# Designing a nanobody against a DUF4314 domain-containing protein

The target is a DUF4314 domain-containing protein from Ruminococcus flavefaciens.

Target sequence: MQFPNERQLQALRERYPVGTRIRLIRMADDIAPVPPGTTGTVAIIDDAGNIHMKWDNGRSLALIEGADEFEVISGG

Starting nanobody, numbered sequentially along the chain: EVQLVESGGGLVQPGGSLRLSCAASGRASNIYLMGWYRQAPGKGRELVAGINVANGRAGYADSVKGRFTISRDNAKNTLYLQMNSLRPEDTAVYYCAFLEVLSSRDSIELNYYWGQGTLVTVSS

Folding the sequences together gives this model.
Amino acid sequence: MQFPNERQLQALRERYPVGTRIRLIRMADDIAPVPPGTTGTVAIIDDAGNIHMKWDNGRSLALIEGADEFEVISGG
Amino acid sequence: EVQLVESGGGLVQPGGSLRLSCAASGRASNIYLMGWYRQAPGKGRELVAGINVANGRAGYADSVKGRFTISRDNAKNTLYLQMNSLRPEDTAVYYCAFLEVLSSRDSIELNYYWGQGTLVTVSS
């Protein structure tokens, strides 16, 4: 797996700023996945490109763009 | 708290190999990433290799992919970085880092634990 470079990481943070509302479609590879359809809010993006979430159901499992499927929800 | 101690740095010729070790001790509740950063003189810290604890998969920066291999020994609580085909541009202080994720009702915070660093010099 390849980490995002500095330019890609900046673009990721611009695409999903803190507070972005997201609906999960599918988590690809997790021991205890968040259920499909769960909504949540972007909290922070780390140096490896993990999108750490505050899910509305209380979970905090991170998303990986390109691995997990999710959509931005307008009007959160 | 987690304490990290790196070892294995040194002077090596271009094309050579080194293996870095990071001994971890102490406790943290939710370590999400275990990784190696490096910092060359006059530059910022760069994440070069890491293991995502949730799925066990390794990731690499483009500049080291195919040459560096990260691994961990859970029984020894030790993280390794095997560095092959070393180049002068790999010269840097290498830091072991563990990322703890701290979740509260309203926020998520990231807390990094850092080692003291180990110098790798690649020079003729």
């Amino acid at each position: 797996m390849q980490f995002p470079n500095e330019r890609q990481l900046q673009a990721l943070r611009e695409r999903y700023p803190v507070g972005t509302r997201i609906r999960l479609i599918r988590m690809a590879d997790d021991i205890a996945p968040v259920p499909p359809g769960t909504t949540g809010t972007v909290a922070i993006i780390d140096d490896a490109g993990n999108i750490h979430m505050k899910w509305d159901n209380g979970r905090s499992l991170a998303l990986i763009e390109g691995a997990d499927e999710f959509e931005v929800i307008s009007g959160g | 708290e987690v304490q990290l101690v790196e070892s294995g740095g040194g002077l090596v010729q271009p094309g050579g190999s080194l293996r870095l070790s990071c001994a971890a001790s102490g406790r943290a509740s939710n370590i999400y990433l275990m990784g190696w950063y490096r910092q060359a003189p006059g530059k910022g810290r760069e994440l070069v290799a890491g293991i995502n604890v949730a799925n066990g998969r390794a990731g690499y920066a483009d500049s080291v992919k195919g040459r560096f291999t990260i691994s961990r020994d859970n029984a020894k609580n030790t993280l390794y970085l095997q560095m092959n085909s070393l180049r002068p541009e790999d010269t840097a202080v290498y830091y072991c880092a563990f990322l703890e994720v701290l979740s509260s009702r309203d926020s998520i915070e990231l807390n990094y634990y850092w080692g003291q660093g180990t110098l790798v010099t690649v020079s003729s």

Every structure and outcome here is a computed prediction, with no measured affinity behind it.

## Round 1: positions 32 and 99

Two binder mutations enter together: Y to K at position 32 in CDR1 and L to H at position 99 in CDR3. Y32 packs against the target's N50, H52 and A62, and L99 against its D46.

The variant ranks worse, so the starting design remains the running best. No reliable bound arrangement emerges. Replacing two packing side chains with more polar ones probably weakens the fit, though their effects cannot be separated.

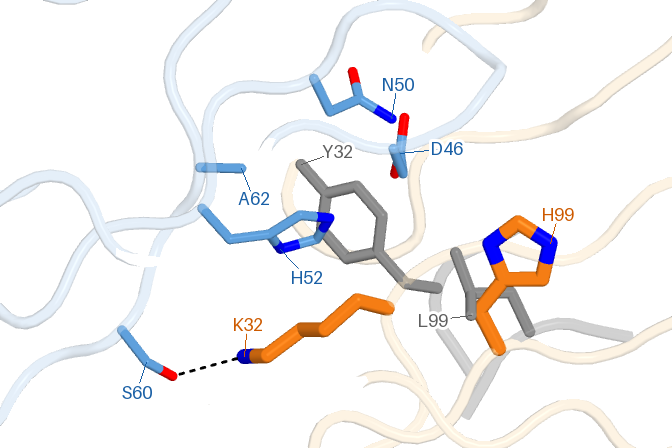
Y to K at position 32 and L to H at position 99, with old side chains gray, new ones orange and the target's D46, N50, H52, S60 and A62 blue. Here and below, any dashes link polar atoms that lie close in one sampled model; the text follows the consensus of the predictions, so the two can differ.

## Round 2: position 107

The mutation is S to T at position 107 in CDR3, where the serine only grazes the target's K54.

The ranking is essentially unchanged, and the serine stays. Threonine makes the same marginal contact, so its extra methyl group seems to find nothing to pack against.

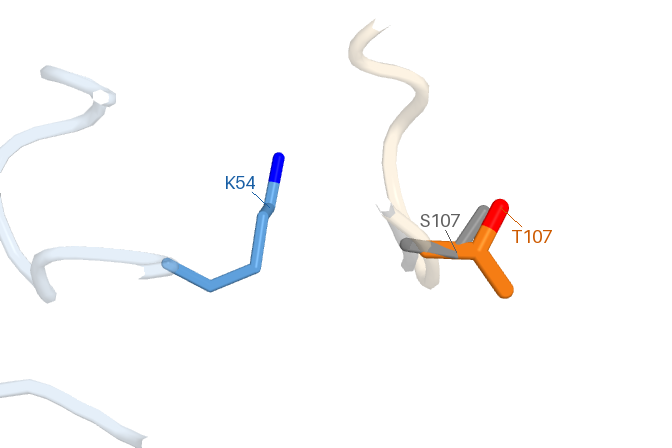
S to T at position 107, beside the target's K54.

## Round 3: position 50

In CDR2, the binder takes G to I at position 50. The glycine makes faint contact with the target's F3.

This is computed to be unfavorable and is dropped. The complex cannot be modelled with confidence, so no contacts explain the loss. A branched side chain may simply need more room than the site offers.

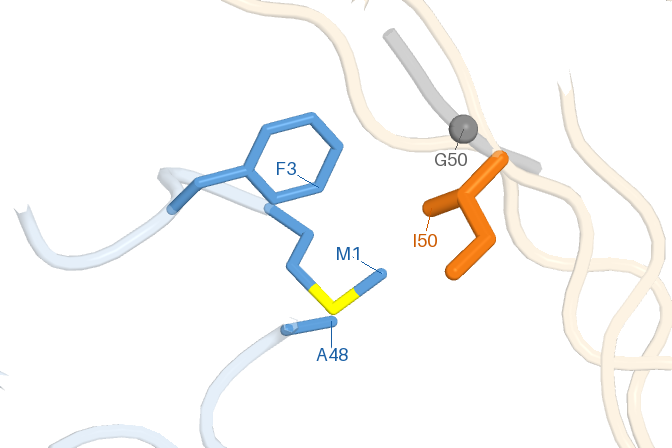
G to I at position 50, with the target's M1, F3 and A48.

## Round 4: positions 103 and 105

CDR3 receives S to R at position 103 and R to Q at position 105. S103 hydrogen bonds to the target's K54, which R105 merely brushes.

The pair ranks level with the running best and is not kept. R103 packs against the target's S60, and the Q105 backbone hydrogen bonds to K54. Meanwhile, the binder's S104 loses its backbone bond to K54, and its I108 and L110 stop packing on the target's K54 and H52, respectively. Gains and losses appear to cancel.

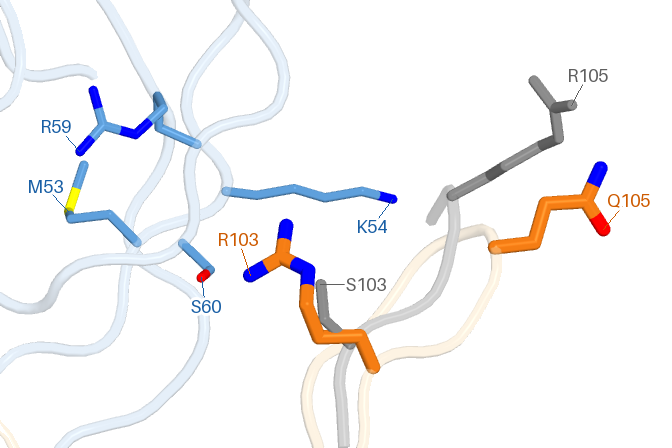
S to R at position 103 and R to Q at position 105, with the target's M53, K54, R59 and S60.

## Round 5: position 32

The mutation is Y to F at position 32, removing the hydroxyl from the CDR1 ring that lies against the target's N50, H52 and A62.

The design ranks better and becomes the running best. F32 still packs against N50 and H52, although the A62 contact is absent from this model. No new contact explains the gain. Perhaps the ring does the useful work, while the hydroxyl gives up water without finding a partner.

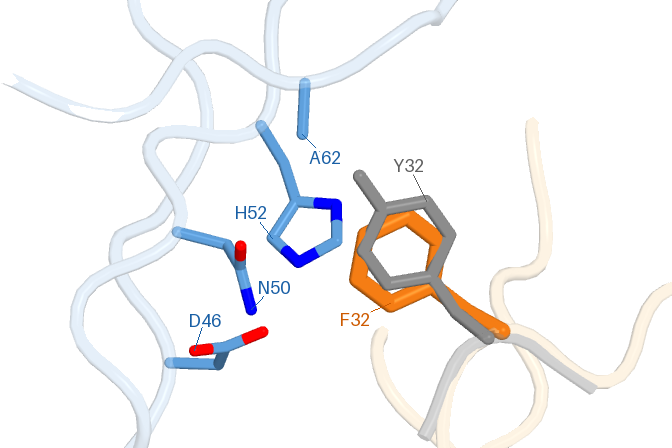
Y to F at position 32, with the target's D46, N50, H52 and A62.

## Round 6: positions 59 and 107

This round combines G to V at position 59 in CDR2 with S to E at position 107 in CDR3. G59 lightly touches the target's M1 and F3, and S107 its K54.

A much weaker binder is predicted, and both mutations are discarded. There is no trustworthy pose to inspect. Valine could disturb the neighboring binder residue Y60, whose backbone bonds to the target's M1 and F3, but the glutamate may also contribute.

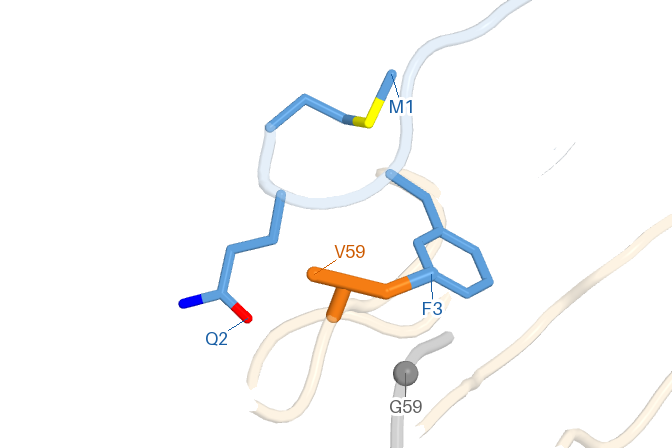
G to V at position 59, with the target's M1, Q2 and F3.

## Round 7: position 50

The binder takes G to L at position 50, the CDR2 site just within reach of the target's F3.

It ranks far worse, and glycine is retained. L50 packs against the target's A48, a contact the binder's L47 loses, and the binder's K65 picks up the target's Q2. Both backbone hydrogen bonds from the binder's Y60 to the target's M1 and F3 disappear. The added bulk seems to push the target's N-terminus out of place.

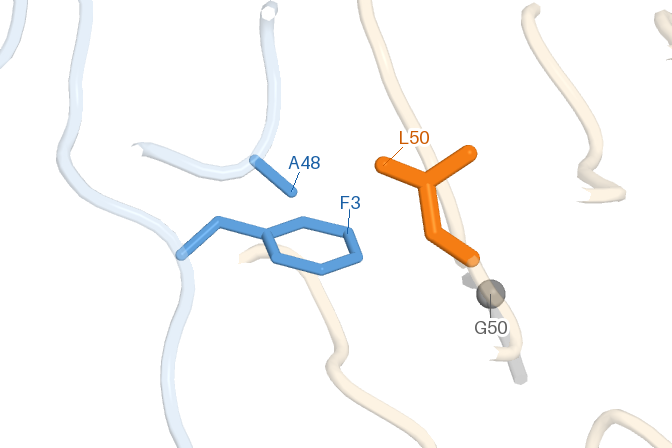
G to L at position 50, with the target's F3 and A48.

## Round 8: position 103

The mutation is S to A at position 103, where the CDR3 serine hydrogen bonds to the target's K54.

Computed to be unfavorable, it is left behind. A103 has no lasting contact with the target, and a new backbone bond from the binder's R105 to K54 apparently does not compensate. The position seems to need a side chain that can engage this polar patch.

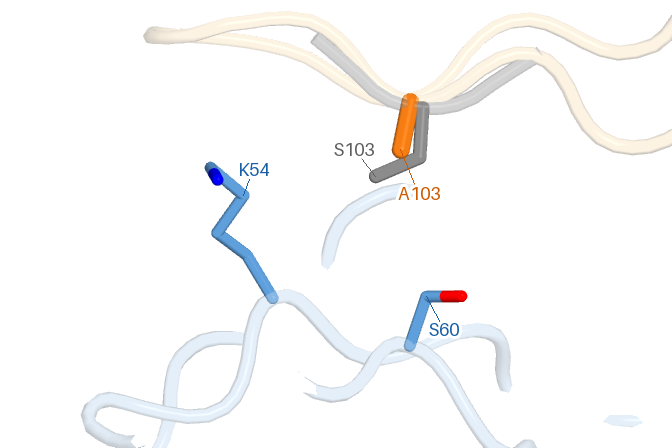
S to A at position 103, with the target's K54 and S60.

## Round 9: positions 58 and 103

The mutations are A to T at position 58 in CDR2 and S to D at position 103 in CDR3. A58 skims the target's M1, while S103 hydrogen bonds to its K54.

This variant is expected to be a stronger binder, and both mutations join F32 in the running best. D103 forms a salt bridge with the target's K54 and a hydrogen bond to its S60, while T58 remains marginal at M1. A carboxylate suits a lysine and a hydroxyl, but the paired change cannot show which mutation supplies the gain.

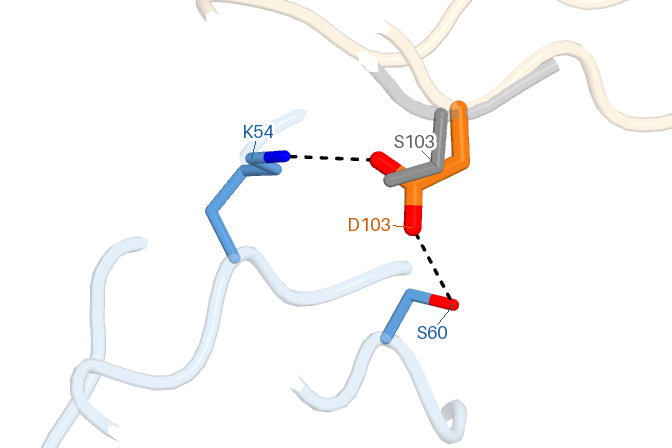
S to D at position 103, with the target's K54 and S60.

## Round 10: position 104

CDR3 takes S to L at position 104. The serine hydrogen bonds to the target's K54 through its backbone.

The ranking holds steady, and S104 stays. Leucine keeps the same bond, as expected of a contact that does not use the side chain.

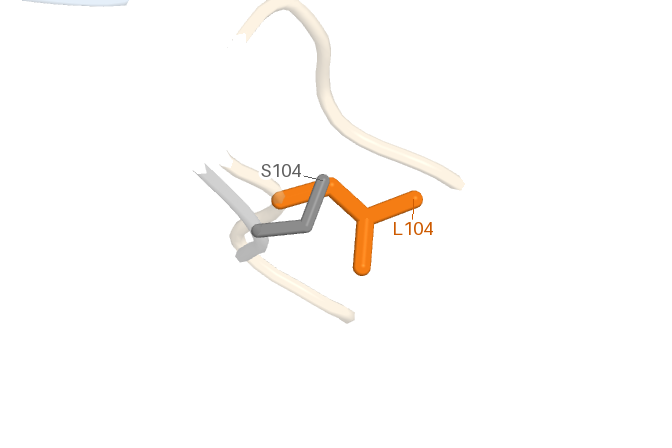
S to L at position 104, with no target residue close enough to draw.

## Round 11: positions 32 and 108

F to Y at position 32 is paired with I to A at position 108. In the running best's model, F32 packs against the target's N50, H52 and A62. I108, in CDR3, covers the target's A43, I44, H52, M53 and K54.

The combination ranks far worse and is rejected. Y32 packs only against H52, and A108 just grazes A43, I44 and K54. The binder's D103 loses its bond to the target's S60, while its S107 gains a backbone bond to K54. Undoing round 5 probably costs something, and removing the isoleucine's broad hydrophobic contact likely deepens the loss.

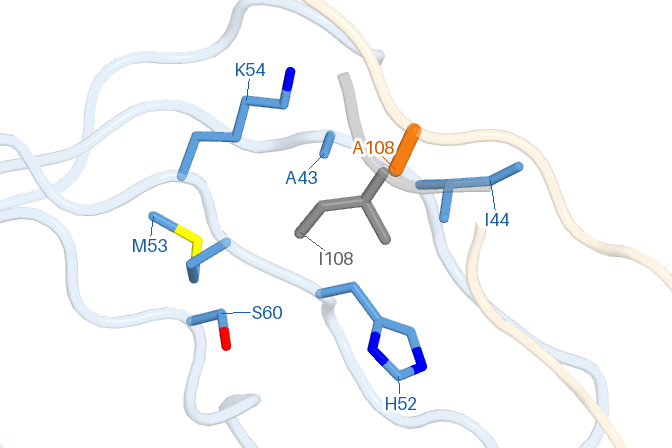
I to A at position 108, with the target's A43, I44, H52, M53, K54 and S60.

## Round 12: position 105

The mutation is R to K at position 105, a CDR3 residue at the fringe of the target's K54.

No real difference is predicted, so arginine remains. Lysine keeps both the positive charge and the glancing contact, leaving little to distinguish them.

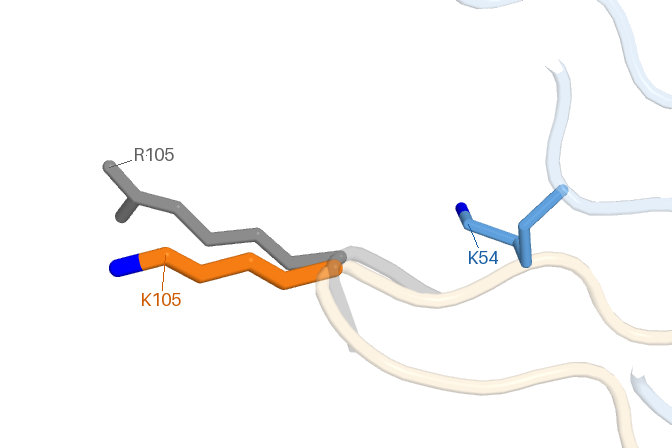
R to K at position 105, beside the target's K54.

## Round 13: positions 33 and 59

This round makes L to P at position 33 in CDR1 and G to D at position 59 in CDR2. L33 has slight contact with the target's A48, and G59 with its M1 and F3.

The result is computed to be strongly unfavorable, and neither mutation is kept. No dependable pose is found. Proline could distort the backbone next to the binder's F32, and aspartate would bring charge near two hydrophobic target side chains. Either could be responsible.

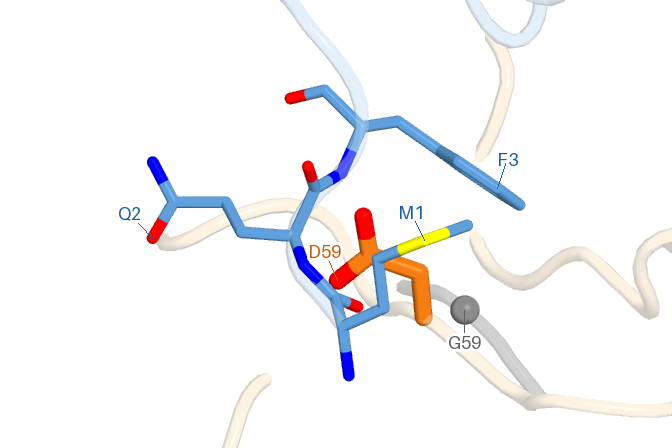
G to D at position 59, with the variant laid onto the earlier design's pose beside the target's M1, Q2 and F3.

## Round 14: position 52

In CDR2, the mutation is N to Y at position 52. The asparagine makes no consistent contact with the target.

The variant ranks better and takes over as the running best. Y52 packs against the target's M1, F3 and N50 and hydrogen bonds to N50. The binder's T58 gains a backbone-to-backbone bond with M1, and its V101 packs against the target's H52. Two contacts go: binder F32 with target A62, and binder L47 with target D47. Tyrosine probably succeeds by reaching unused surface, with a ring for the hydrophobic N-terminal residues and a polar group for N50.

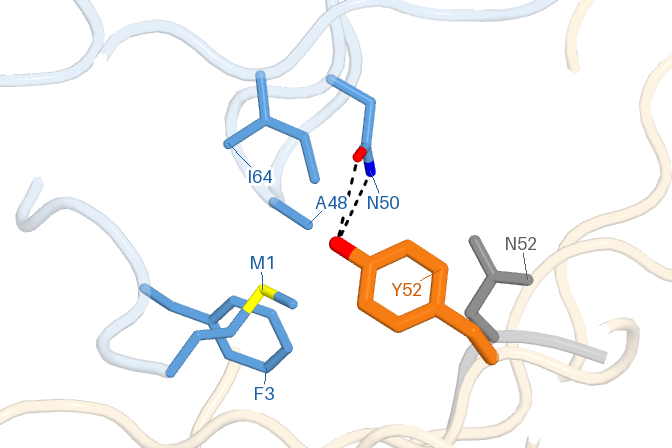
N to Y at position 52, with the target's M1, F3, A48, N50 and I64.

## Round 15: position 106

The binder takes D to A at position 106 in CDR3, where the aspartate hardly touches the target's K54.

The two designs rank about equally, and D106 stays. Alanine is just as peripheral, which suggests that the negative charge here does little for the interface.

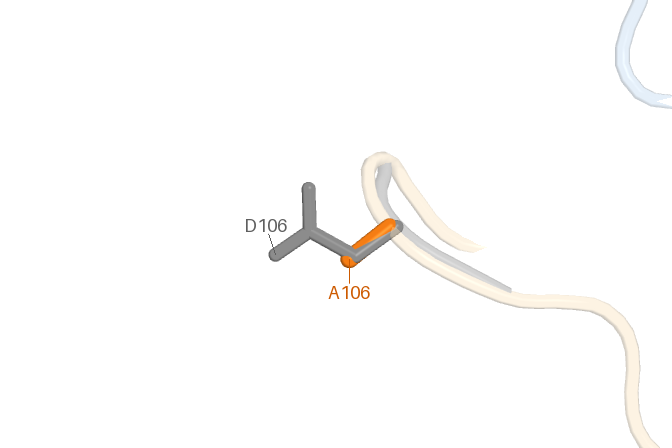
D to A at position 106, with no target residue close enough to draw.

## Round 16: position 104

The mutation is S to A at position 104, whose backbone hydrogen bonds to the target's K54.

It is computed to be neutral and is not adopted. The backbone bond survives, although the binder's framework residue Y37 stops packing against the target's D47. With serine, leucine and alanine all ranking alike, the side chain appears to matter little.

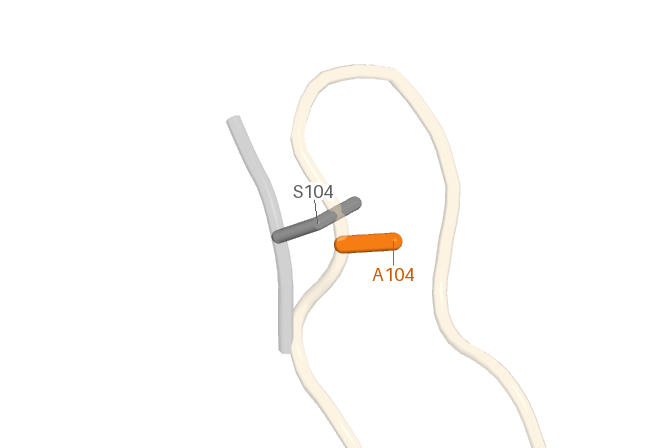
S to A at position 104, with no target residue near enough to show.

## Round 17: positions 50 and 59

CDR2 receives G to S at position 50 and G to R at position 59. Both glycines lie lightly against the target's F3, and G59 also against its M1.

The design is expected to be a much weaker binder, so both glycines stay. S50 and R59 each pack against F3, and the arginine hydrogen bonds to the backbone of the target's Q2 and A48. However, the binder's Y52 loses its packing on M1 and F3, and its Y37 no longer packs on the target's D47. The new side chains seem to displace more valuable contacts than they make, though their shares are unknown.

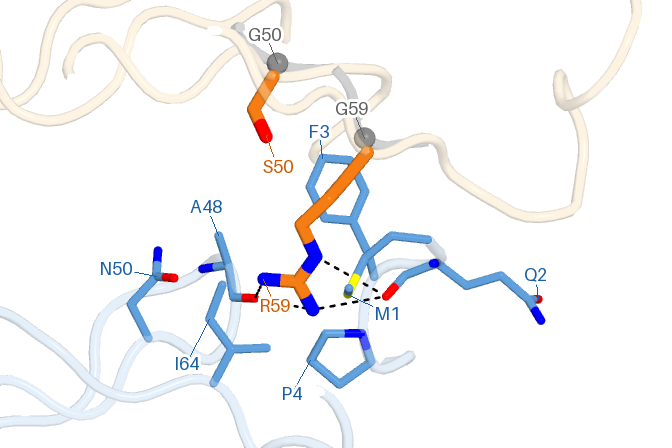
G to R at position 59 and G to S at position 50, with the target's M1, Q2, F3, P4, A48, N50 and I64.

## Round 18: position 50

G to L at position 50 is now tested with Y52 present in the binder. The glycine again has only faint contact with the target's F3.

The variant ranks worse and is set aside. The binder's L50 and A61 both pack against F3, but its Y52 loses M1 and F3, and its Y37 loses packing on the target's D47. As in round 7, leucine appears to disrupt the way the binder holds the target's N-terminus.

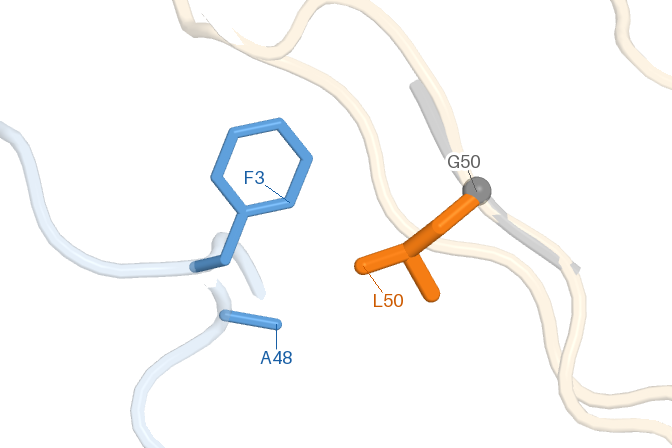
G to L at position 50, with the target's F3 and A48.

## Round 19: position 103

The mutation is D to S at position 103, restoring the starting residue. D103 has a salt bridge to the target's K54 and a hydrogen bond to its S60.

The ranking barely moves, and D103 remains. Serine hydrogen bonds to K54, which seems sufficient in this design. The salt bridge therefore cannot be assumed to explain the gain in round 9.

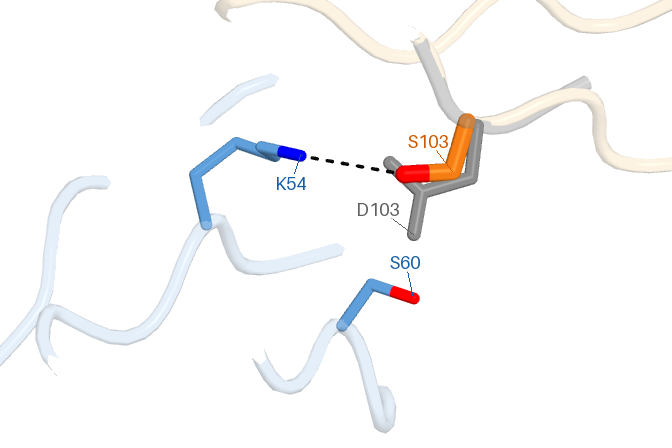
D to S at position 103, with the target's K54 and S60.

## The resulting design

The best design overall comes from round 14. It carries Y to F at position 32, N to Y at position 52, A to T at position 58 and S to D at position 103. It ranks far better than the start, and its predicted interface is moderately confident.

Final sequence: EVQLVESGGGLVQPGGSLRLSCAASGRASNIFLMGWYRQAPGKGRELVAGIYVANGRTGYADSVKGRFTISRDNAKNTLYLQMNSLRPEDTAVYYCAFLEVLDSRDSIELNYYWGQGTLVTVSS

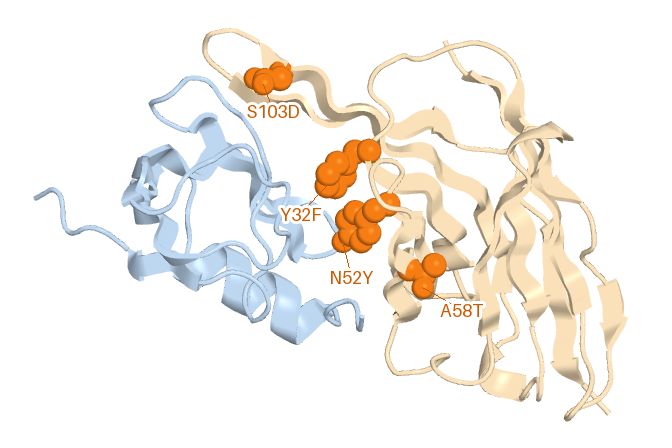
The whole final complex, with the target pale blue, the binder pale orange and the side chains that differ from the start as orange spheres.

## What the target wants from a binder

The predictions favor aromatic side chains at two binder positions: phenylalanine at 32 against the target's N50 and H52, and tyrosine at 52 across its M1, F3 and N50. Each improves the ranking as a single mutation.

The target's N-terminus is held by backbone bonds from the binder's T58 and Y60, and the models favor leaving room for it with glycines at binder positions 50 and 59. Every variant that replaces either ranks worse, although position 59 is never changed alone.

In CDR3, the predictions favor hydrophobic cover for the target's strand residues. The binder's I108 spans A43, I44, H52, M53 and K54, with its L99, V101 and L110 packing nearby. The binder's framework adds L47 against the target's F3 and A48, and its Y37 joins CDR3's Y112 in hydrogen bonding to the target's D47. These roles rest mainly on modelled contacts, since none of these residues is mutated alone.

Binder position 103 is predicted to prefer a polar partner for the target's K54, with serine or aspartate serving and alanine falling short. Positions 104 to 107 tolerate the single mutations tried but gain nothing from them. The changes the predictions most discourage are those that crowd the target's N-terminus or strip packing from its H52 region.